Engineer: One phenylalanine stands out on this target. It sits on a helix, and side chains from the binder's second helix gather around it. The target is the DUF1307 domain-containing protein from Breznakia, and the binder is a 91-residue minibinder.

Target sequence: MKKIMQICSVGLLALGCVACNSSTKADTTAVCMMQTSIDDIQFKSIYTMEYNKEKEIVLSLQAEETYSNLDNELFSVNIRKDVGMKASELTSIEGLEALVRDETDAEYFKLEIDGEALDVEDMVSKYPEYKAWIKDGNMNIEMITNALIMEGYSCDLDSK
Starting binder sequence: EEVDEDVAELREIYMEFRRFFEDAHREARADIEELLEMVDDEEERREIMMMKQEVAWLFYLFLRSFEKAFKFAFAELMEAQQERRRRRRRR

Which phenylalanine is it, and what lies around it?

Analyst: It is the target's Phe75. In the starting model, Gln53, Ala56, Trp57 and Tyr60 of the binder all pack on it. Beyond it, the site mixes acidic residues (Asp39, Asp82, Glu129, Glu151) with a nonpolar stretch that includes Ala132, Ala147 and Met150. The binder's first helix lies near Asp39 and Met150. The structures are computed, and so are the outcomes: each effect described here rests on how a structure prediction model scores the interface, not on a measurement.

Engineer: Good or bad for binding: A56F + W57V, both on helix 2?

Analyst: Bad; the variant is predicted to bind far worse, so the starting design remains the parent sequence. Ala56 packs on Phe75, and Phe56 reaches Ile41, Phe75 and Ile79. Trp57 covers Phe75, Asn78 and Asp82, while Val57 keeps only Asn78. Nearby, Met50 loses Leu74, and Gln53 loses its H-bond to the backbone of Phe75. A likely reason is that valine is too small to replace tryptophan's broad aromatic surface, though the two changes are not separated.

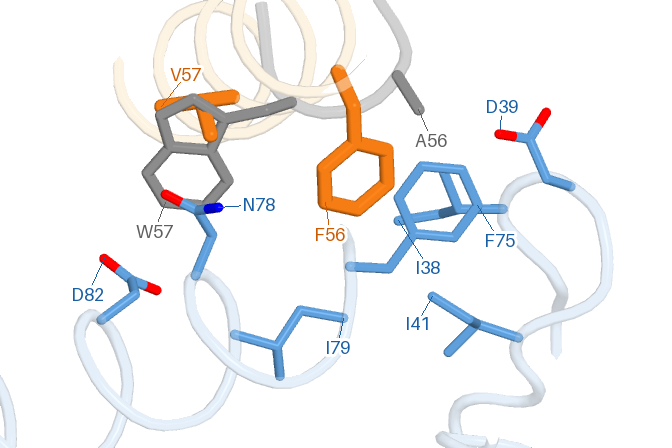
A56F + W57V, with the old side chains in gray, the new ones in orange and target residues including Phe75, Asn78 and Asp82 in blue. Here and below, any dashes link polar atoms that lie close in one sampled model; the discussion ignores those that don't recur across predictions.

Engineer: Claim: the E54M + K71L variant is a better binder than the parent sequence. Agree or disagree?

Analyst: Agree; it is predicted to bind better, and both changes carry forward. Glu54 only grazes the target's Leu74, whereas Met54 packs on it. Lys71 has a salt bridge with Glu151 and packs on Glu129. Leu71 gives up that salt bridge and packs on Ala132, Ala147, Met150 and Glu151 instead. The gain may come from matching nonpolar side chains to nonpolar neighbors, but the share of each change is unknown.

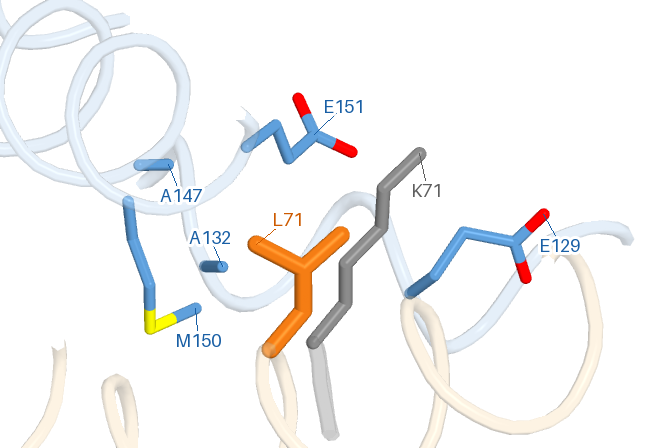
K71L, drawn with the target's Glu129, Ala132, Ala147, Met150 and Glu151.

Engineer: After H25K + A56G, one change on each helix, does the predicted binding go down?

Analyst: Yes, it goes down, and the parent sequence keeps His25 and Ala56. Lys25 does no more than His25 did, with marginal contact to Ile38 and Asp39. Gly56 loses the packing on Phe75. Elsewhere, Phe59 no longer packs on Ile38, and Tyr60 trades Tyr67 for Ile79. Glycine has no side chain to offer Phe75, which probably contributes.

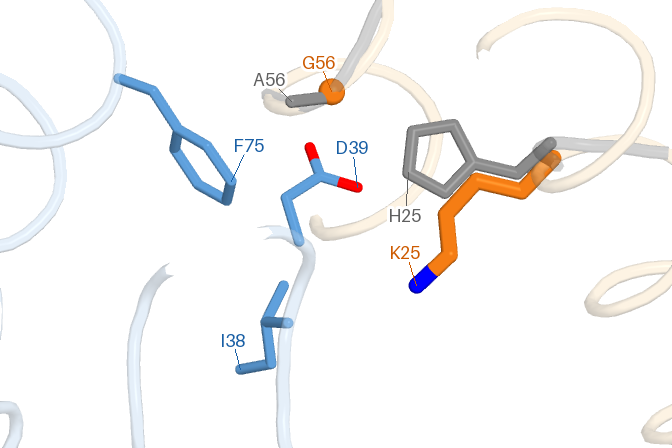
H25K + A56G beside the target's Ile38, Asp39 and Phe75.

Engineer: Claim: the E67R + F72I + F74Y variant and the parent sequence bind the target about equally. True or false?

Analyst: False; the variant is predicted to bind better and becomes the parent sequence. Glu67 sits close to the target's Glu151, two like charges, and Arg67 forms a salt bridge with it. Ile72 still packs on Pro128, as Phe72 did. Tyr74 keeps Ala132, Ala147 and Met150 but gives up Met143 and Asn146, and Glu76 loses its salt bridge with Lys131. Replacing a repulsion with an attraction at position 67 is the plainest explanation, though no variant here isolates it.

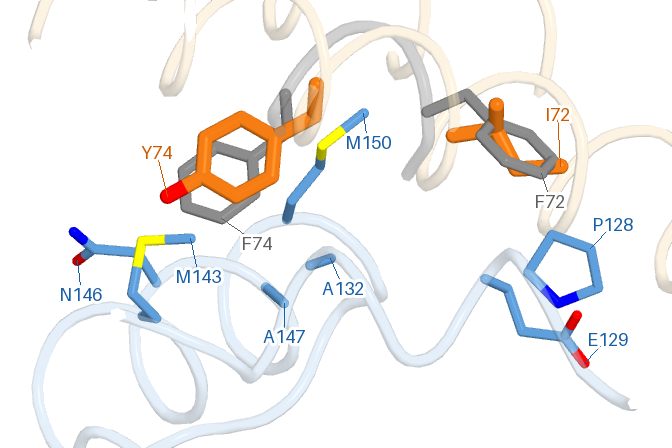
F72I + F74Y, shown with the target's Pro128, Ala132, Met143, Asn146, Ala147 and Met150.

Engineer: Good or bad for binding: Y60W + L71Q?

Analyst: Bad; the predicted binding is worse, so Tyr60 and Leu71 stay. Trp60 still packs on Ile38, Tyr67 and Phe75, but the H-bonds Tyr60 makes to Tyr67 and Asp82 are gone. Gln71 gains H-bonds to Glu151 and to the backbone of Ala147, while losing its packing on Ala132. The new polar contacts evidently do not make up the difference, and the lost tyrosine H-bonds may be part of it.

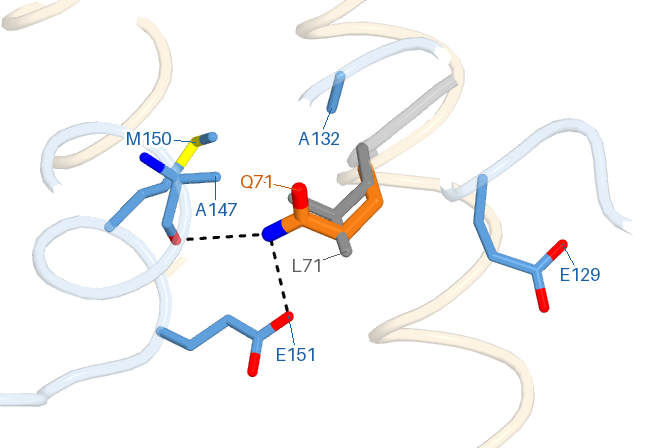
L71Q among the target's Glu129, Ala132, Ala147, Met150 and Glu151.

Engineer: Claim: the A56W + W57S variant is a better binder than the parent sequence. Agree or disagree?

Analyst: Disagree; it is predicted to bind worse, and the parent sequence is unchanged. Trp56 packs on Phe75 and Asp39 and adds an H-bond to Asp39. Trp57, which covers Phe75, Asn78, Ile79 and Asp82, gives way to a serine with only an H-bond to Asn78. Met50 and Gln53 also lose their packing on Leu74. Serine is small and polar, so it probably leaves much of the tryptophan's surface unreplaced.

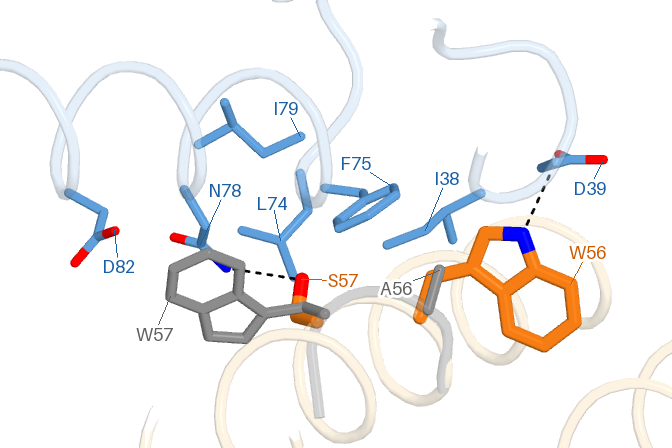
A56W + W57S, with the target's Asp39, Phe75, Asn78, Ile79 and Asp82 among the residues drawn.

Engineer: Do M15P + Y60D + E79S together bring the predicted binding down?

Analyst: Yes, it goes down, and none of the three is kept. Position 15 barely meets Met150 either way. Asp60 keeps only Phe75, losing Ile38, Tyr67 and both tyrosine H-bonds. Ser79 drops the salt bridge Glu79 makes with the target's Lys131. A negative side chain at position 60 is also a poor match for nearby Asp82, a plausible part of the loss.

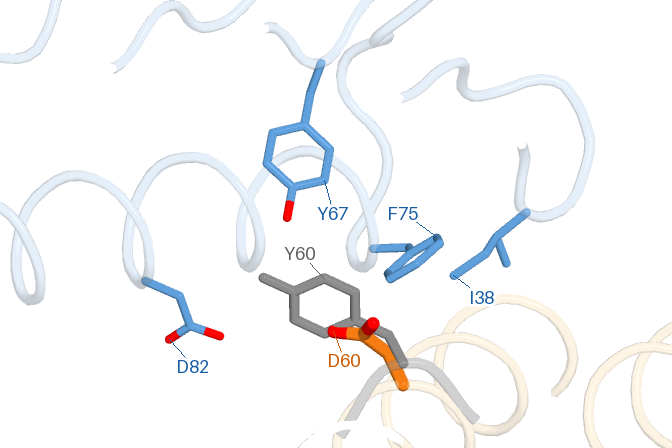
Y60D facing the target's Ile38, Tyr67, Phe75 and Asp82.

Engineer: Claim: the E22K + E43V + A56K variant and the parent sequence bind the target about equally. True or false?

Analyst: True, about equally by prediction, so the parent sequence stays as it is. Lys22 only brushes Ser37, and position 43 has no steady contact before or after. Lys56 keeps Phe75 and adds a salt bridge with Asp39. Against that, Met50 loses Leu74, Tyr60 loses its packing on Tyr67, and Arg18 loses its H-bond to the backbone of Glu151. The new charge pair may simply be offset by these losses.

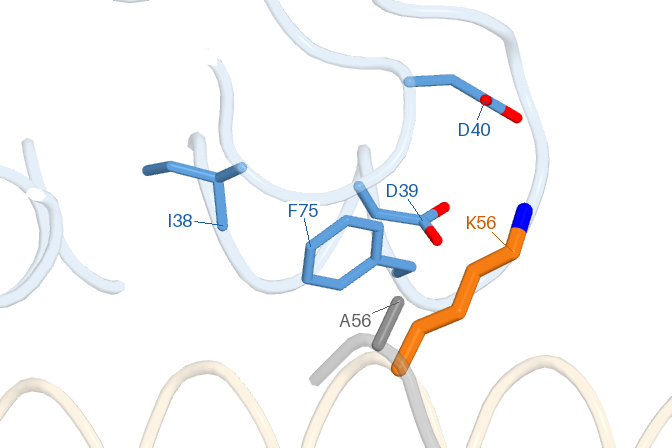
A56K near the target's Ile38, Asp39, Asp40 and Phe75.

Engineer: Good or bad for binding: H25K + L71R?

Analyst: Bad; it is predicted to bind worse, and the parent sequence holds. Lys25 loses the H-bond His25 makes to Asp39. Arg71 gains a salt bridge with Glu151 but no longer packs on Ala147, and Arg67 loses its own salt bridge with that same glutamate. The new charge pair thus seems to replace an existing one rather than add to it.

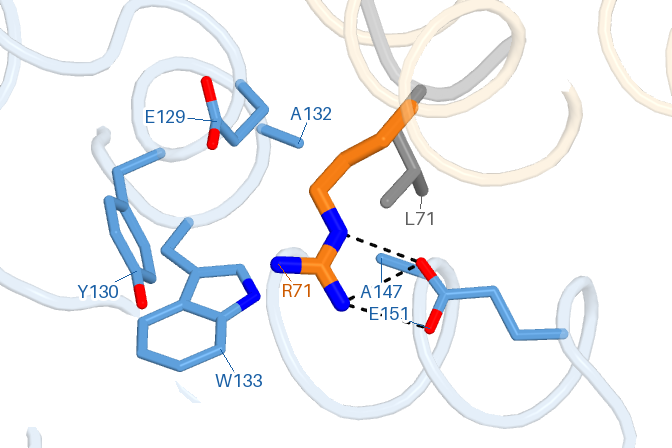
L71R, drawn with target residues including Glu129, Ala132, Ala147 and Glu151.

Engineer: Claim: the Y60N + A75D + E79W variant is a better binder than the parent sequence. Agree or disagree?

Analyst: Disagree; the predicted binding is far worse, and all three changes are dropped. In the parent sequence, Tyr60 bonds to Tyr67 and Asp82, Ala75 packs on Lys131 and Ala132, and Glu79 pairs with Lys131. For the variant, the model does not settle on a reliable placement, so its new contacts cannot be read. Losing the tyrosine's aromatic ring may matter, but the contacts cannot show which change does the damage.

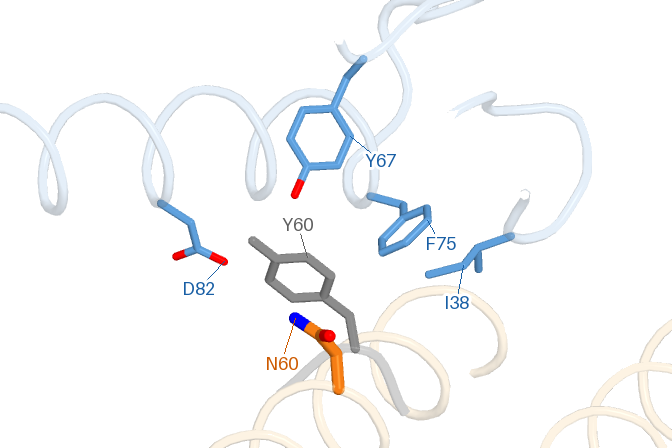
Y60N, with the target's Ile38, Tyr67, Phe75 and Asp82.

Engineer: With R29P + R67K + E79M, does the predicted binding drop?

Analyst: Yes, it drops, and the parent sequence keeps both arginines and Glu79. Arg29 on helix 1 has salt bridges with Asp39 and Asp40, while Pro29 hardly meets Asp39. Lys67 loses the firm contact and salt bridge Arg67 has with Glu151. Met79 has no steady contact where Glu79 paired with Lys131. All three positions lose a charge pair, which is the likely common thread.

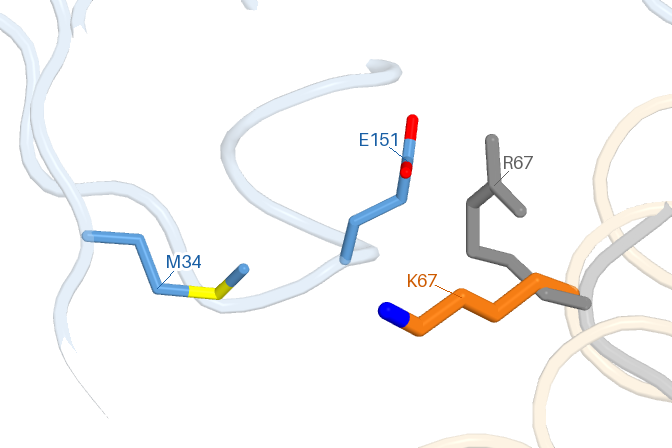
R67K beside the target's Met34 and Glu151.

Engineer: Claim: the R18Y + A75R + M78V variant and the parent sequence bind the target about equally. True or false?

Analyst: False; the variant is predicted to bind worse and is set aside. Tyr18 grazes Thr36 and loses Arg18's H-bond to the backbone of Glu151. Arg75 still packs on Lys131 and Ala132 and adds an H-bond to the backbone of Ile134. Val78 loses Met143, possibly because valine is shorter than methionine.

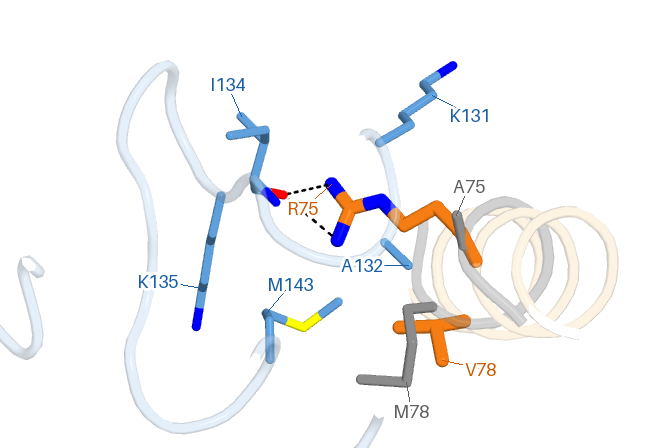
A75R + M78V, shown with the target's Lys131, Ala132, Ile134, Lys135 and Met143.

Engineer: Good or bad for binding: R18H + W57I + K68Y?

Analyst: Bad; the prediction is worse binding, so Trp57 remains. Ile57 packs on Leu74, Phe75 and Asn78 but loses Ile79 and Asp82. His18 makes no steady contact, and Tyr68 still packs on Glu129, as Lys68 does. Gln53 gains an H-bond to the backbone of Leu74, while Met50 loses that leucine. Isoleucine is nonpolar but smaller than tryptophan and not aromatic, which may explain part of the drop.

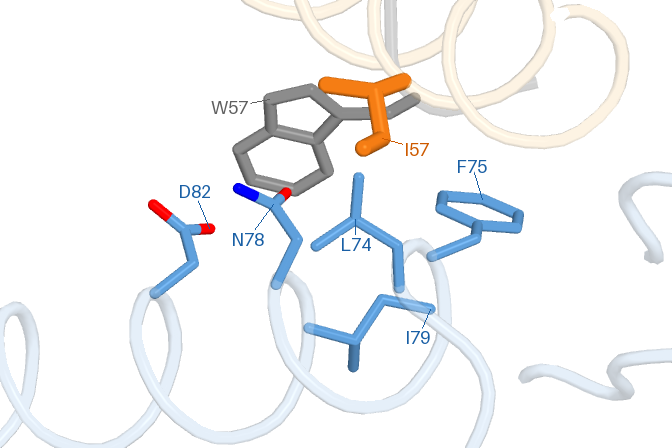
W57I against the target's Leu74, Phe75, Asn78, Ile79 and Asp82.

Engineer: Claim: the R11Q + Y60L + E79G variant is a better binder than the parent sequence. Agree or disagree?

Analyst: Disagree; it is predicted to bind worse, and the parent sequence stands. Gln11 moves its packing from Ile149 to Met150. Leu60 keeps Ile38 and Phe75 but loses Tyr67, Asp82 and both H-bonds. Gly79 leaves Lys131 without its partner. Leucine has no polar group to bond with Tyr67 or Asp82, a probable contributor.

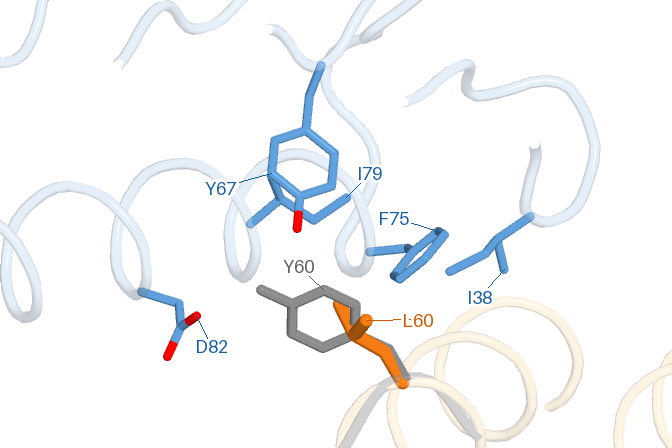
Y60L, with the target's Ile38, Tyr67, Phe75, Ile79 and Asp82.

Engineer: After I72G + Y74D, does the predicted binding go down?

Analyst: Yes, and by a large margin, so Ile72 and Tyr74 are retained. Ile72 packs on Pro128, and Tyr74 on Ala132, Ala147 and Met150. With the changes, the model finds no dependable placement, leaving no new contacts to compare. A charged aspartate probably suits that nonpolar surface badly, though the glycine may share the blame.

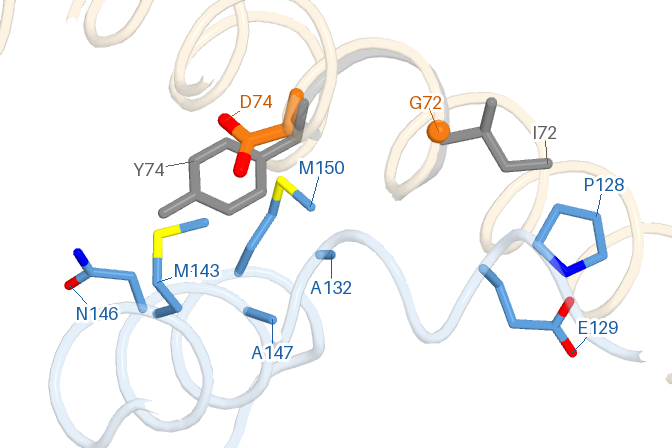
I72G + Y74D, with target residues including Pro128, Ala132, Ala147 and Met150.

Engineer: Claim: the V7Y + H25Y + A56K variant and the parent sequence bind the target about equally. True or false?

Analyst: False; the variant is predicted to bind better, and all three changes carry forward. Val7 has no steady contact, while Tyr7 packs on Asn146 and Met150 and H-bonds to the backbone of both. Tyr25 keeps His25's H-bond to Asp39 and adds packing on Ile38 and Asp39. Lys56 packs on Ile38 and Phe75 and forms a salt bridge with Asp39. The tyrosines probably help by pairing aromatic surface with a polar group, but the three changes are not separated.

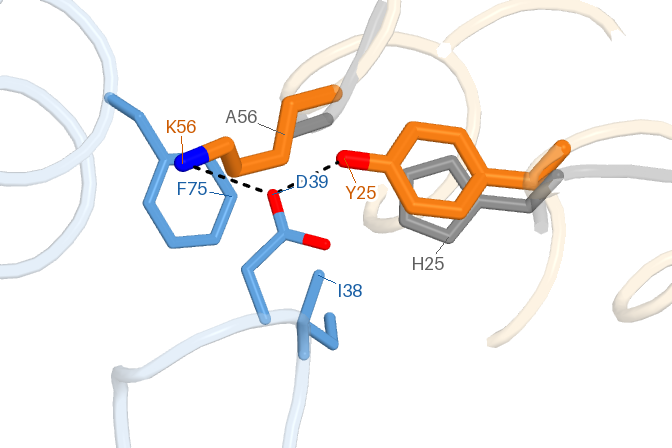
H25Y + A56K around the target's Ile38, Asp39 and Phe75.

Engineer: Which sequence is the overall best, and how does it compare with the start?

Analyst: The one just formed. It combines E54M, K71L, E67R, F72I, F74Y, V7Y, H25Y and A56K, and is predicted to bind far better than the starting design.

Final binder sequence: EEVDEDYAELREIYMEFRRFFEDAYREARADIEELLEMVDDEEERREIMMMKQMVKWLFYLFLRSFRKAFLIAYAELMEAQQERRRRRRRR

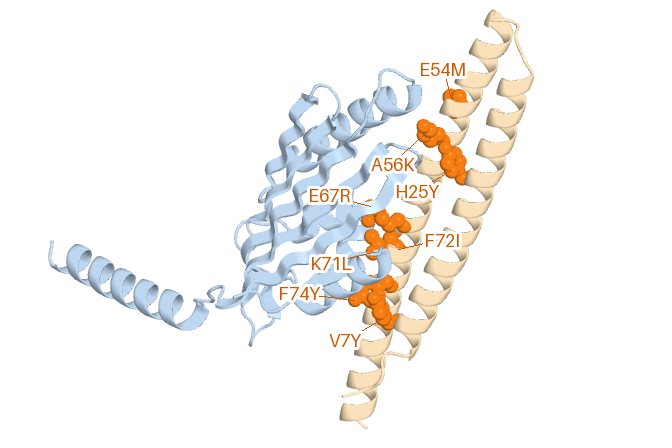
The whole final complex, with the target in pale blue, the binder in pale orange and the side chains that differ from the start as orange spheres.

Engineer: What does this target want from a binder?

Analyst: Around Phe75, the predictions favor tryptophan at binder position 57 and tyrosine at 60. Valine, serine and isoleucine at 57 all come with worse predictions, as do tryptophan, aspartate, asparagine and leucine at 60, always alongside other changes. Position 56 accepts lysine, which can pair with Asp39; phenylalanine, tryptophan and glycine there appear only in losing combinations.

Near Asp39, tyrosine at 25 looks better than lysine, and Arg29 is worth keeping for its charge. Along the nonpolar stretch, leucine suits 71 better than glutamine or arginine seem to, tyrosine works at 74, and isoleucine at 72. Avoid pairing glycine at 72 with aspartate at 74. Tyrosine at 7 adds a further hold on Asn146 and Met150.

At the charged edge, arginine at 67 suits Glu151, and Glu79 suits Lys131. Every variant that removes Glu79 is predicted to do worse, though never as a single change. The broad lesson is to match charge with opposite charge, and to keep large aromatic side chains where they cover Phe75 and its neighbors.